# Designing a minibinder against a DUF2218 protein

Our target is a DUF2218 domain-containing protein from Roseateles, and the sequence we work with may be just one domain of it.

Target sequence: MSALPPPLAEGFLRLPLQSWAQLNTDRADAYLFKLAKHFAKKVPVQLSDELAQVEFAFGQCELRSPPGAQVLRIHCACAHAQAQTTMHAVLASHLALLNRQVPVELFWENLPC

Our starting minibinder, 75 residues long: SNWRKVFEEFIKLALEKGLIDEEMYEELMEMLEEFFKQNIPDEEEDEEDDEVLDAMLDFFDELADIIEAFFQKLN

Folding the sequences together gives this model.
């Protein structure tokens, strides 16, 4: 019936414009940890072994690296389209630096309300 | 290197989208050259240095902050 709450805040993504993407990589755990550690220098971050919740000024971001799946899943919540564009650009650029490619292509899908 | 290209394309895109002017473009390109001189030798594919990656991410954030601040002043 009900799922157990996540190890970090449930309902963390509360802003109305939500989107997600994923990056297939066998380095998903390393990318999650590296990005979370990096962003924590500037913004609030909650981190566990497979989930990071990041509070950017322009929105909320969850990074997940499910065990054994070799994917980095990214979910975002933003207040408006310009903030979403900023969020997507920030994430894609940081992943491109980690992935050592120019650019990283993330295929963003908007979530229905 | 691929890292230098990522930064160069980011700065060029900001100019093309009108977020910065040509004077700011020249300033950011000079910052990029200084960053690579100090932090990154011209080596490819052999570098898995966490400290280099940290510096890359920090520098990208600095560039993005400068561009955003400049654009806000134009508006």
């Amino acid at each position: 019936m009900s799922a157990l709450p996540p190890p970090l805040a449930e309902g963390f993504l509360r802003l109305p414009l939500q989107s997600w993407a994923q990056l297939n990589t066998d380095r998903a755990d390393a990318y999650l940890f590296k990005l979370a550690k990096h962003f924590a220098k500037k913004v609030p971050v909650q981190l566990s072994d497979e989930l990071a919740q990041v509070e950017f000024a322009f929105g909320q971001c969850e990074l997940r690296s499910p065990p054994g799946a070799q994917v980095l899943r990214i979910h975002c919540a933003c207040a408006h389209a310009q903030a979403q564009t900023t969020m997507h650009a920030v994430l894609a650029s940081h992943l491109a630096l980690l992935n050592r490619q120019v650019p990283v292509e993330l295929f963003w899908e908007n979530l229905p309300c | 290197s691929n890292w230098r290209k990522v930064f160069e394309e980011f700065i060029k895109l900001a100019l093309e989208k009108g977020l910065i002017d040509e004077e700011m473009y020249e300033e950011l390109m000079e910052m990029l050259e200084e960053f690579f001189k100090q932090n990154i030798p011209d080596e490819e594919e052999d570098e898995e240095d966490d400290e280099v990656l940290d510096a890359m991410l920090d520098f990208f954030d600095e560039l993005a902050d400068i561009i955003e601040a400049f654009f806000q002043k134009l508006n």

The site is largely helical. One stretch of the target presents K34, H38, K41 and K42, and another presents S93, H94 and L97, followed by a loop carrying R100. The binder meets it mainly with helices 1 and 3.

Everything I describe, structures and binding effects alike, is computed rather than measured. A script chooses the substitutions, and each variant is built on and compared with the best design so far, which I call the incumbent.

## Helix 3 and the loop before it

What F60Y produces, where the target is concerned, is essentially unaltered predicted binding. The binder's F60, in helix 3, rests against the target's S93, H94 and L97. Tyrosine keeps those neighbours and adds a hydrogen bond to S93. That may bring little because the new hydroxyl has to give up water to make it. We keep the starting design.

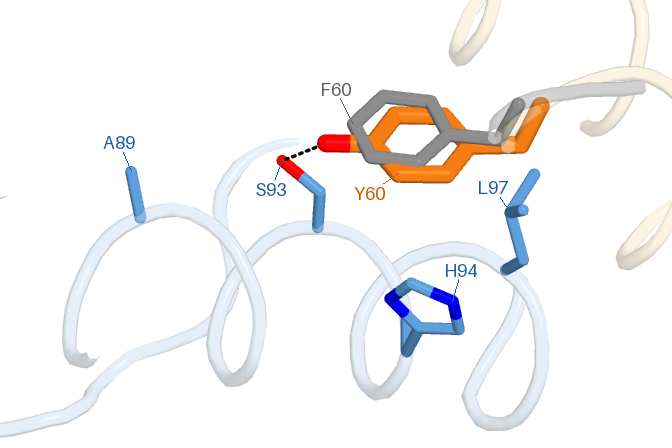
F60Y beside the target's S93, H94 and L97, with the old side chain in gray, the new one in orange and target residues in blue. In every panel, a dashed line is a polar contact in that particular model; the text counts only contacts that most of the models share.

Introduced into this binder, E48W is a neutral change for modelled binding. The loop glutamate has no steady partner, whereas tryptophan leans on the target's R100, as aromatic rings often do with arginine. Meanwhile the binder's W3 loses its hydrogen bond to the backbone of the target's L97. Perhaps the gain and loss cancel, and the incumbent stays.

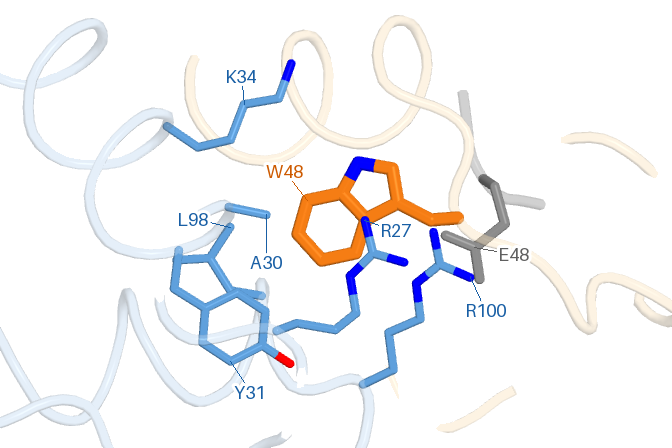
E48W with the target's R100 and nearby K34 and L98.

On the matter of E48K with D54E, predicted binding is about the same. Lysine at 48 finds no lasting contact either. In helix 3, the binder's D54 has a salt bridge to the target's K34, while the longer glutamate instead hydrogen-bonds to H38 and pairs with K41. The acid changes partners, but we carry neither substitution forward.

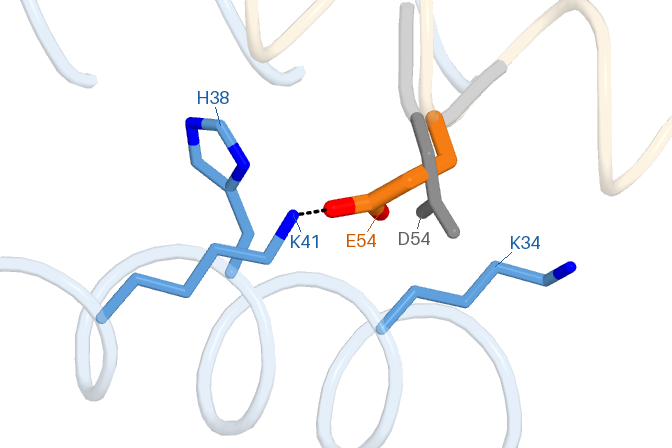
D54E among the target's K34, H38 and K41.

F60L: a far better binder, by prediction. Leucine touches the same target residues as phenylalanine, S93, H94 and L97, so we look elsewhere for the difference. The binder's K5 now reaches the target's V102, its F10 meets V90, and its L53 meets L97. My inference is that a smaller, still nonpolar side chain lets both helices settle more snugly against the target. This becomes the incumbent.

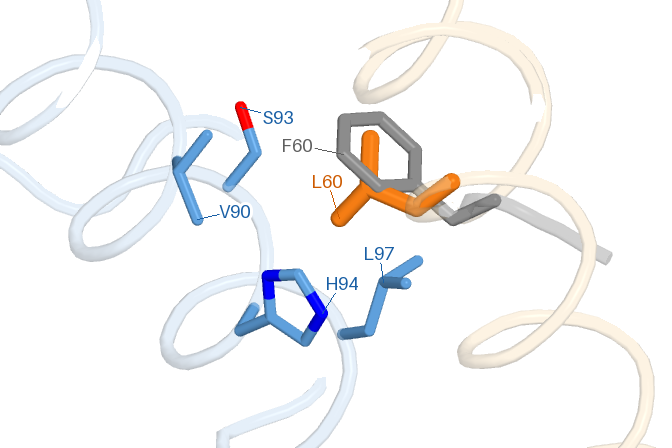
F60L against the target's V90, S93, H94 and L97.

Swap in D54R and L60F, and the binder is expected to end up far weaker. No reliable bound arrangement emerges, so we have no new contacts to read. Arginine replaces the acid that pairs with the target's K34, plausibly turning attraction into repulsion. But phenylalanine also undoes the previous gain, so we cannot say how much the charge reversal matters. We stay with D54 and L60.

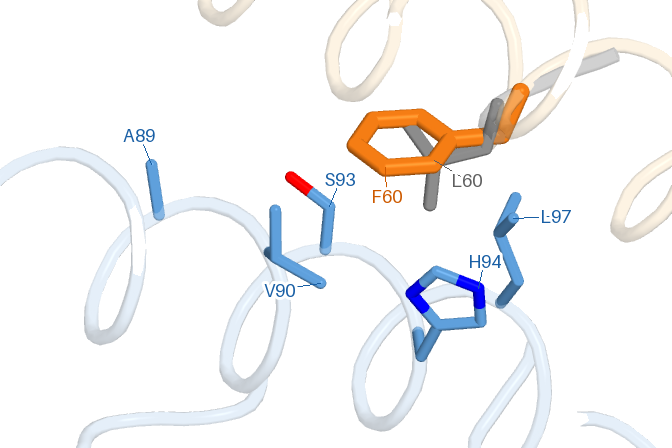
L60F with the target's V90, S93, H94 and L97.

## The paired faces of helices 1 and 3

What M56Y and D61T produce together is much weaker predicted binding. In helix 3, the binder's M56 lies against the target's L97, which tyrosine only grazes. Threonine preserves D61's hydrogen bonds to the target's H38 and H94, but gives up the negative charge and the close fit against H38 and K42. Either loss could matter. New contacts elsewhere, including the binder's E68 against the target's F58, do not rescue the variant, and we set it aside.

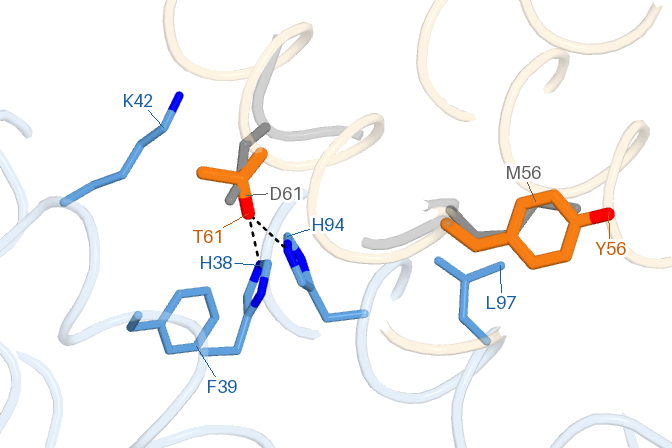
D61T and M56Y with the target's H38, K42, H94 and L97.

Introduced into helix 1, F7Y and F10Y are a setback for computed binding. Position 7 stays on the target's L97, while position 10 keeps A89 but trades V90 for S93. The binder's L53 and M56 both come away from L97, although its D50 gains a salt bridge to K34. The added hydroxyls may disturb a nonpolar fit, but we cannot separate their effects. Both phenylalanines remain.

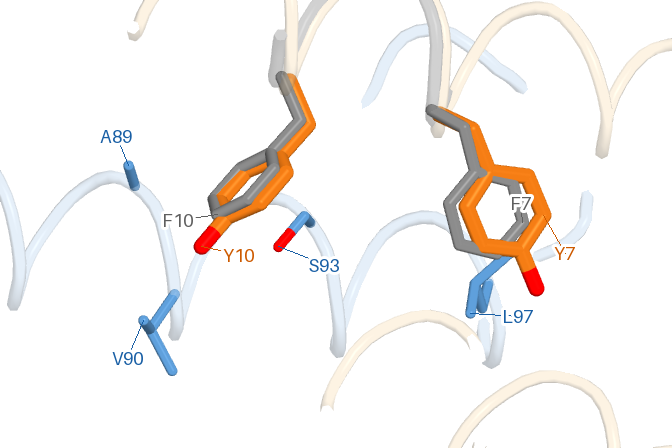
F10Y and F7Y facing the target's A89, V90, S93 and L97.

On the matter of L57D, predicted binding suffers badly. The binder's L57, in helix 3, nestles against the target's H38, H94 and L97. Aspartate hydrogen-bonds to both histidines and forms a salt bridge with K42, which sounds attractive. Yet it leaves L97, the binder's F7 does too, and its L53 loses the target's L98. The polar bonds apparently cannot pay for the lost hydrophobic packing, so leucine stays.

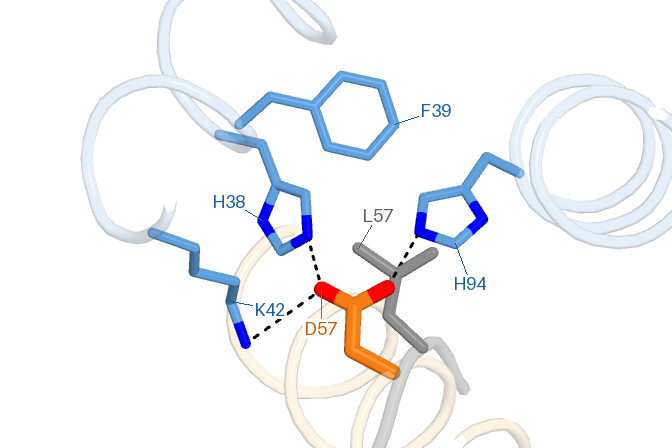
L57D near the target's H38, F39, K42 and H94, with the old binder laid onto the new pose.

L60K: a much worse binder in the model. Lysine keeps leucine's contacts with the target's S93, H94 and L97, and even hydrogen-bonds to S93. In helix 1, however, the binder's K5, V6 and F10 lose contact with the target's V102, S93 and A89, respectively. Burying a charge here is probably costly, and a new salt bridge from the binder's D50 to K34 does not compensate. We keep L60.

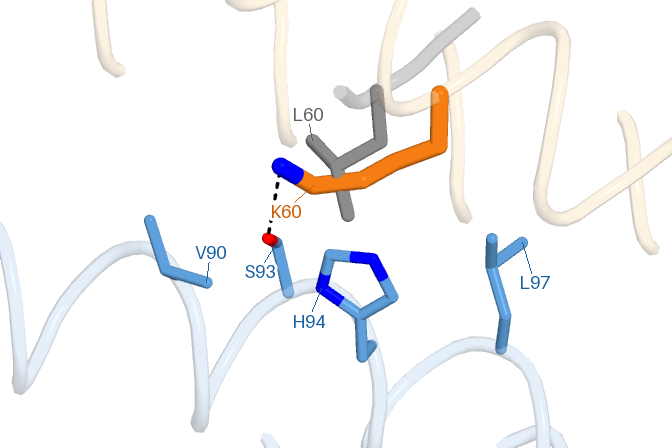
L60K beside the target's V90, S93, H94 and L97.

## The rim of the interface

Swap in F71H and the binder is predicted to bind much like the incumbent. Late in helix 3, the binder's F71 touches the target's Q82. Histidine holds that contact and adds a hydrogen bond to the same glutamine. At what is probably an exposed edge, water can offer an equally good partner. The incumbent stands.

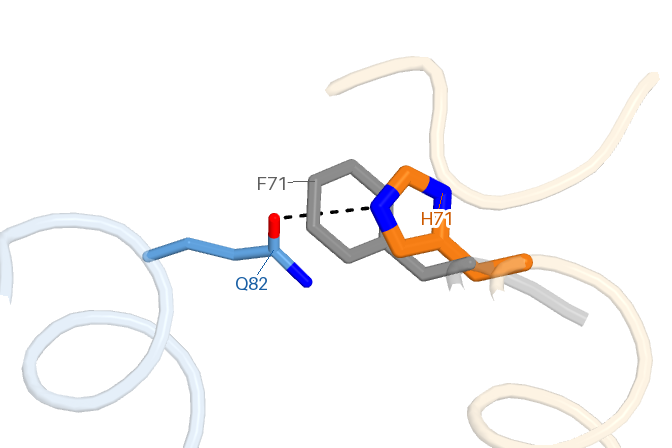
F71H next to the target's Q82.

What L19D produces is weaker modelled binding. The binder's L19, in the loop after helix 1, only brushes the target's T86, and aspartate has no persistent contact. Elsewhere, the binder's L57 picks up the target's K34. These small shifts do not explain the decline. Leucine might help support the binder's own fold, but that is a guess, and we retain it.

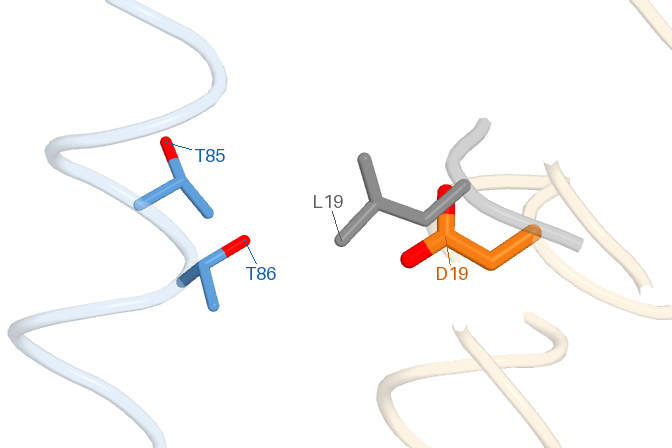
L19D near the target's T85 and T86.

Introduced into helix 1, K17F makes no real difference to predicted binding. Lysine and phenylalanine both lie against the target's T85, while the binder's K5 slips off the target's V102. A small threonine probably offers a ring little more than it offers the carbon chain of lysine. We keep K17.

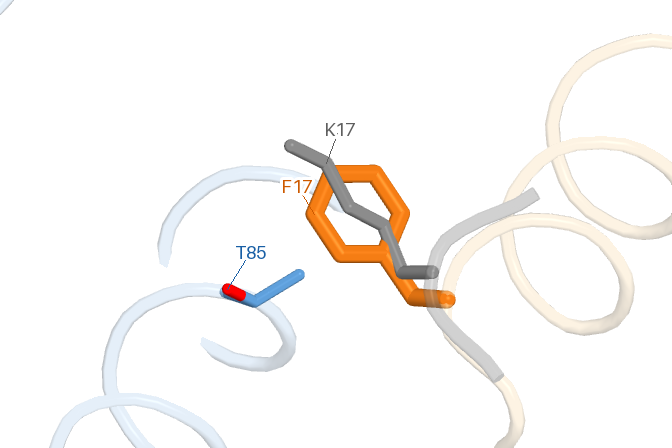
K17F alongside the target's T85.

On the matter of E48I, computed binding improves. Glutamate and isoleucine both make only glancing contact with the target's R100. Elsewhere, the binder's N2 and W3 gain contact with the target's Q101, while its K5 and V6 leave V102 and its L53 leaves L98. Tryptophan and lysine bring no gain at 48 in their earlier settings, so simply removing the acid seems an insufficient explanation. Branched isoleucine may reshape the loop, though the contacts leave the cause open. We adopt it.

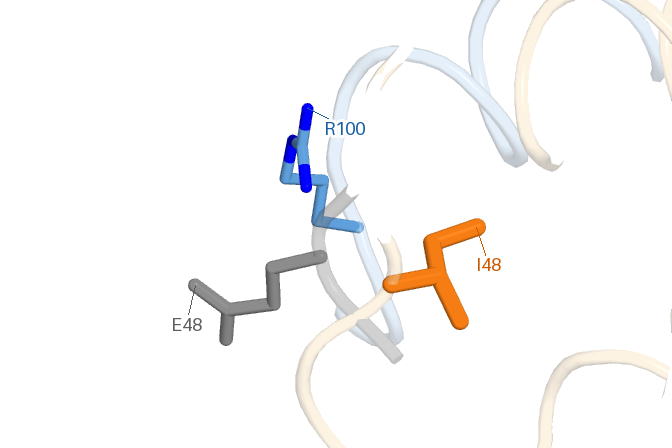
E48I near the target's R100.

## Along helix 3

L53M with D61E: a far worse binder, according to the prediction. Methionine extends the binder's reach at 53 from the target's L97 to L98 and R100. Glutamate at 61 touches the target's H38, F39 and H94, but loses aspartate's hydrogen bonds to the histidines and its contact with K42. I suspect the extra carbon misplaces the acid, although methionine could share the blame. Neither is kept.

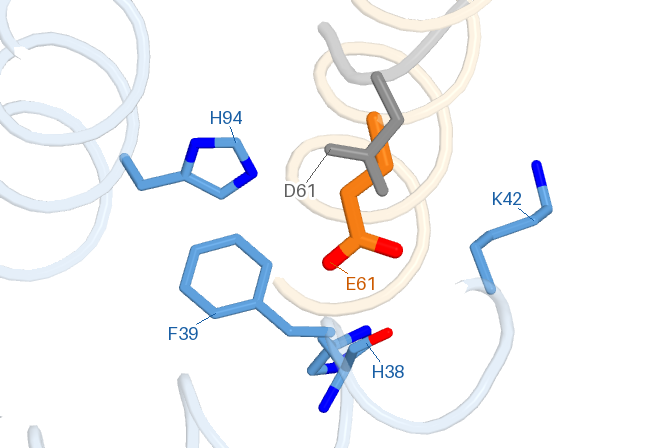
D61E among the target's H38, F39, K42 and H94.

Swap in L57M and the binder ends up about level with the incumbent in predicted binding. Methionine still lies against the target's H38 and H94, though the contact with L97 and a backbone hydrogen bond to H38 disappear. Aspartate also loses L97 at this position, so that contact alone is unlikely to decide the outcome. Keeping a nonpolar side chain beside the histidines seems more important. Leucine remains.

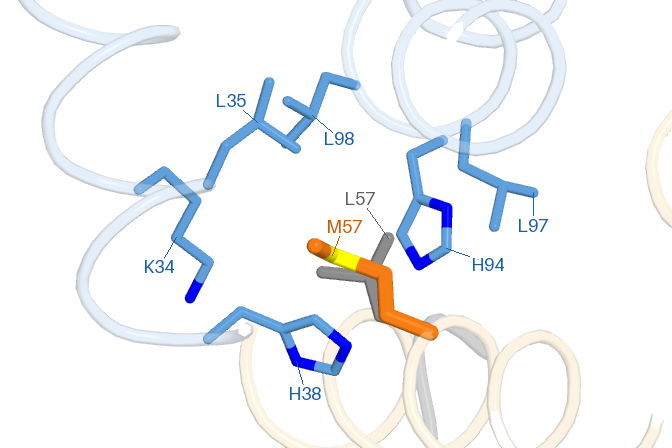
L57M with the target's H38, H94 and L97.

What D54E and F71I produce together is tighter predicted binding. As before, the glutamate exchanges the target's K34 for a hydrogen bond to H38 and a salt bridge to K41. Isoleucine takes over phenylalanine's contact with Q82. The binder's L19 also meets the target's T85, and its D46 hydrogen-bonds to Q101. D54E makes the same exchange without benefit in the earlier variant, so isoleucine, the combination or the changed background could be responsible. Both substitutions enter the incumbent.

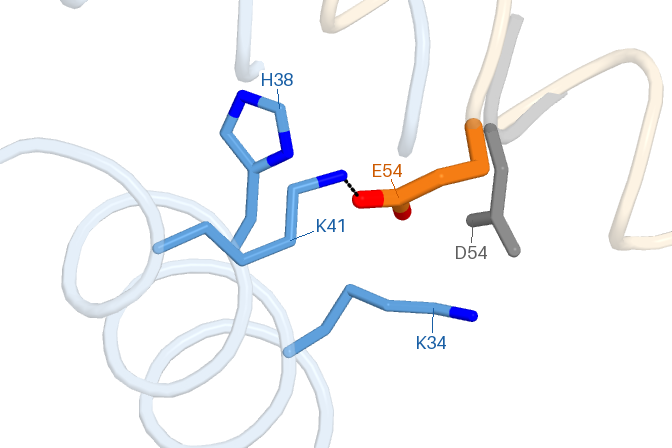
D54E with the target's K34, H38 and K41.

## The start of helix 1 and its surroundings

Introduced together, N2R and L57M leave modelled binding roughly where it is. The binder's N2 touches the target's Q101, whereas arginine hydrogen-bonds to the backbone of R100. Methionine again keeps H38 and H94 and leaves L97, this time reaching K34. The binder's W3 and D46 lose their hydrogen bonds to Q101, and its I71 leaves Q82. These peripheral contacts appear exchangeable, and the incumbent holds.

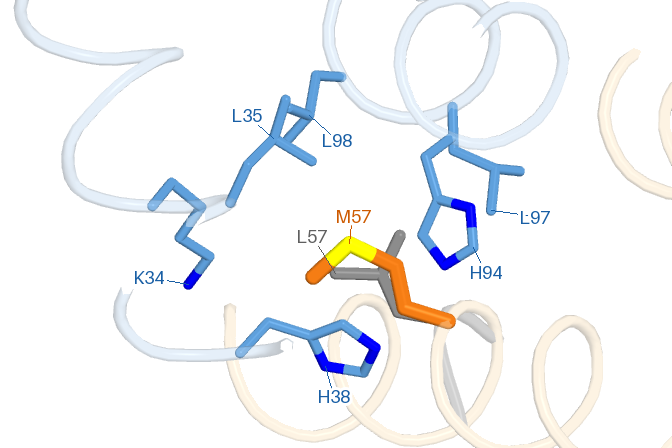
L57M amid the target's K34, H38, H94 and L97.

On the matter of N2R with W3M, predicted binding is largely unaffected. Arginine now only skims the target's R100. Methionine preserves tryptophan's contacts with L97 and R100, but loses both the packing and the backbone hydrogen bond with Q101. The binder's D46 also lets go of Q101, while its I48 settles against R100. Covering L97 and R100 may be enough here. We adopt neither substitution.

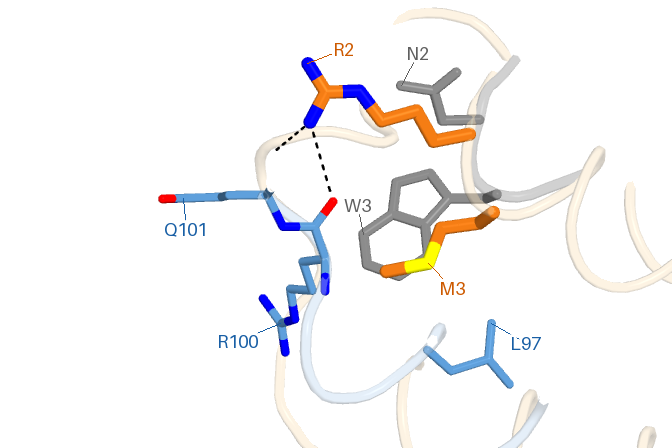
W3M and N2R beside the target's L97, R100 and Q101.

## What this target wants

The best design overall carries E48I, D54E, F60L and F71I. It is predicted to bind far better than the starting design, with a confidently modelled interface.

Its sequence: SNWRKVFEEFIKLALEKGLIDEEMYEELMEMLEEFFKQNIPDEEEDEIDDEVLEAMLDFLDELADIIEAFIQKLN

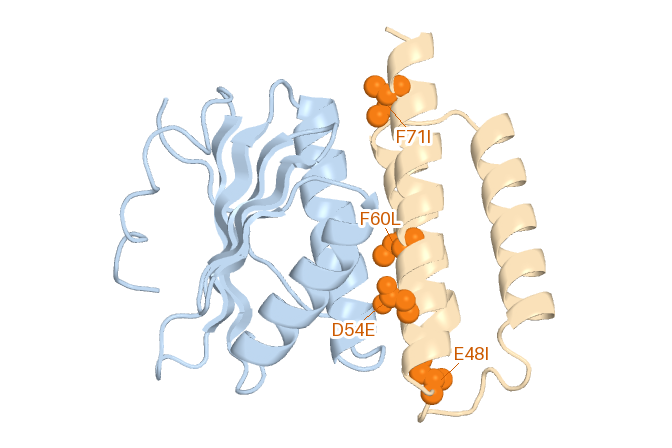
The whole final complex, with the target in pale blue, the binder in pale orange and side chains that differ from the start as orange spheres.

The predictions favor a nonpolar centre, with the binder's W3, V6, F7, L53, M56 and L57 gathered around the target's L97, and its F10 over A89 and V90. The clearest preference is at binder position 60, against the target's S93 and H94, where compact leucine does better than an aromatic ring or lysine. Position 57 accepts leucine or methionine.

Beside that centre, they favor acids facing the target's histidines and lysines. The binder's E54 and D58 pair with K41, its D65 pairs with K42, and its D61 hydrogen-bonds to H38 and H94. Aspartate is the cautious choice at 61, although both replacements come with another substitution. At the edges, they favor isoleucine at 48, leucine over aspartate at 19, and I71 together with E54, while positions 2, 17 and 71 allow some variety.

They argue against charges at binder positions 57 and 60, and against paired tyrosines at 7 and 10. Above all, they discourage giving up a good nonpolar fit for the sake of an extra hydrogen bond or salt bridge.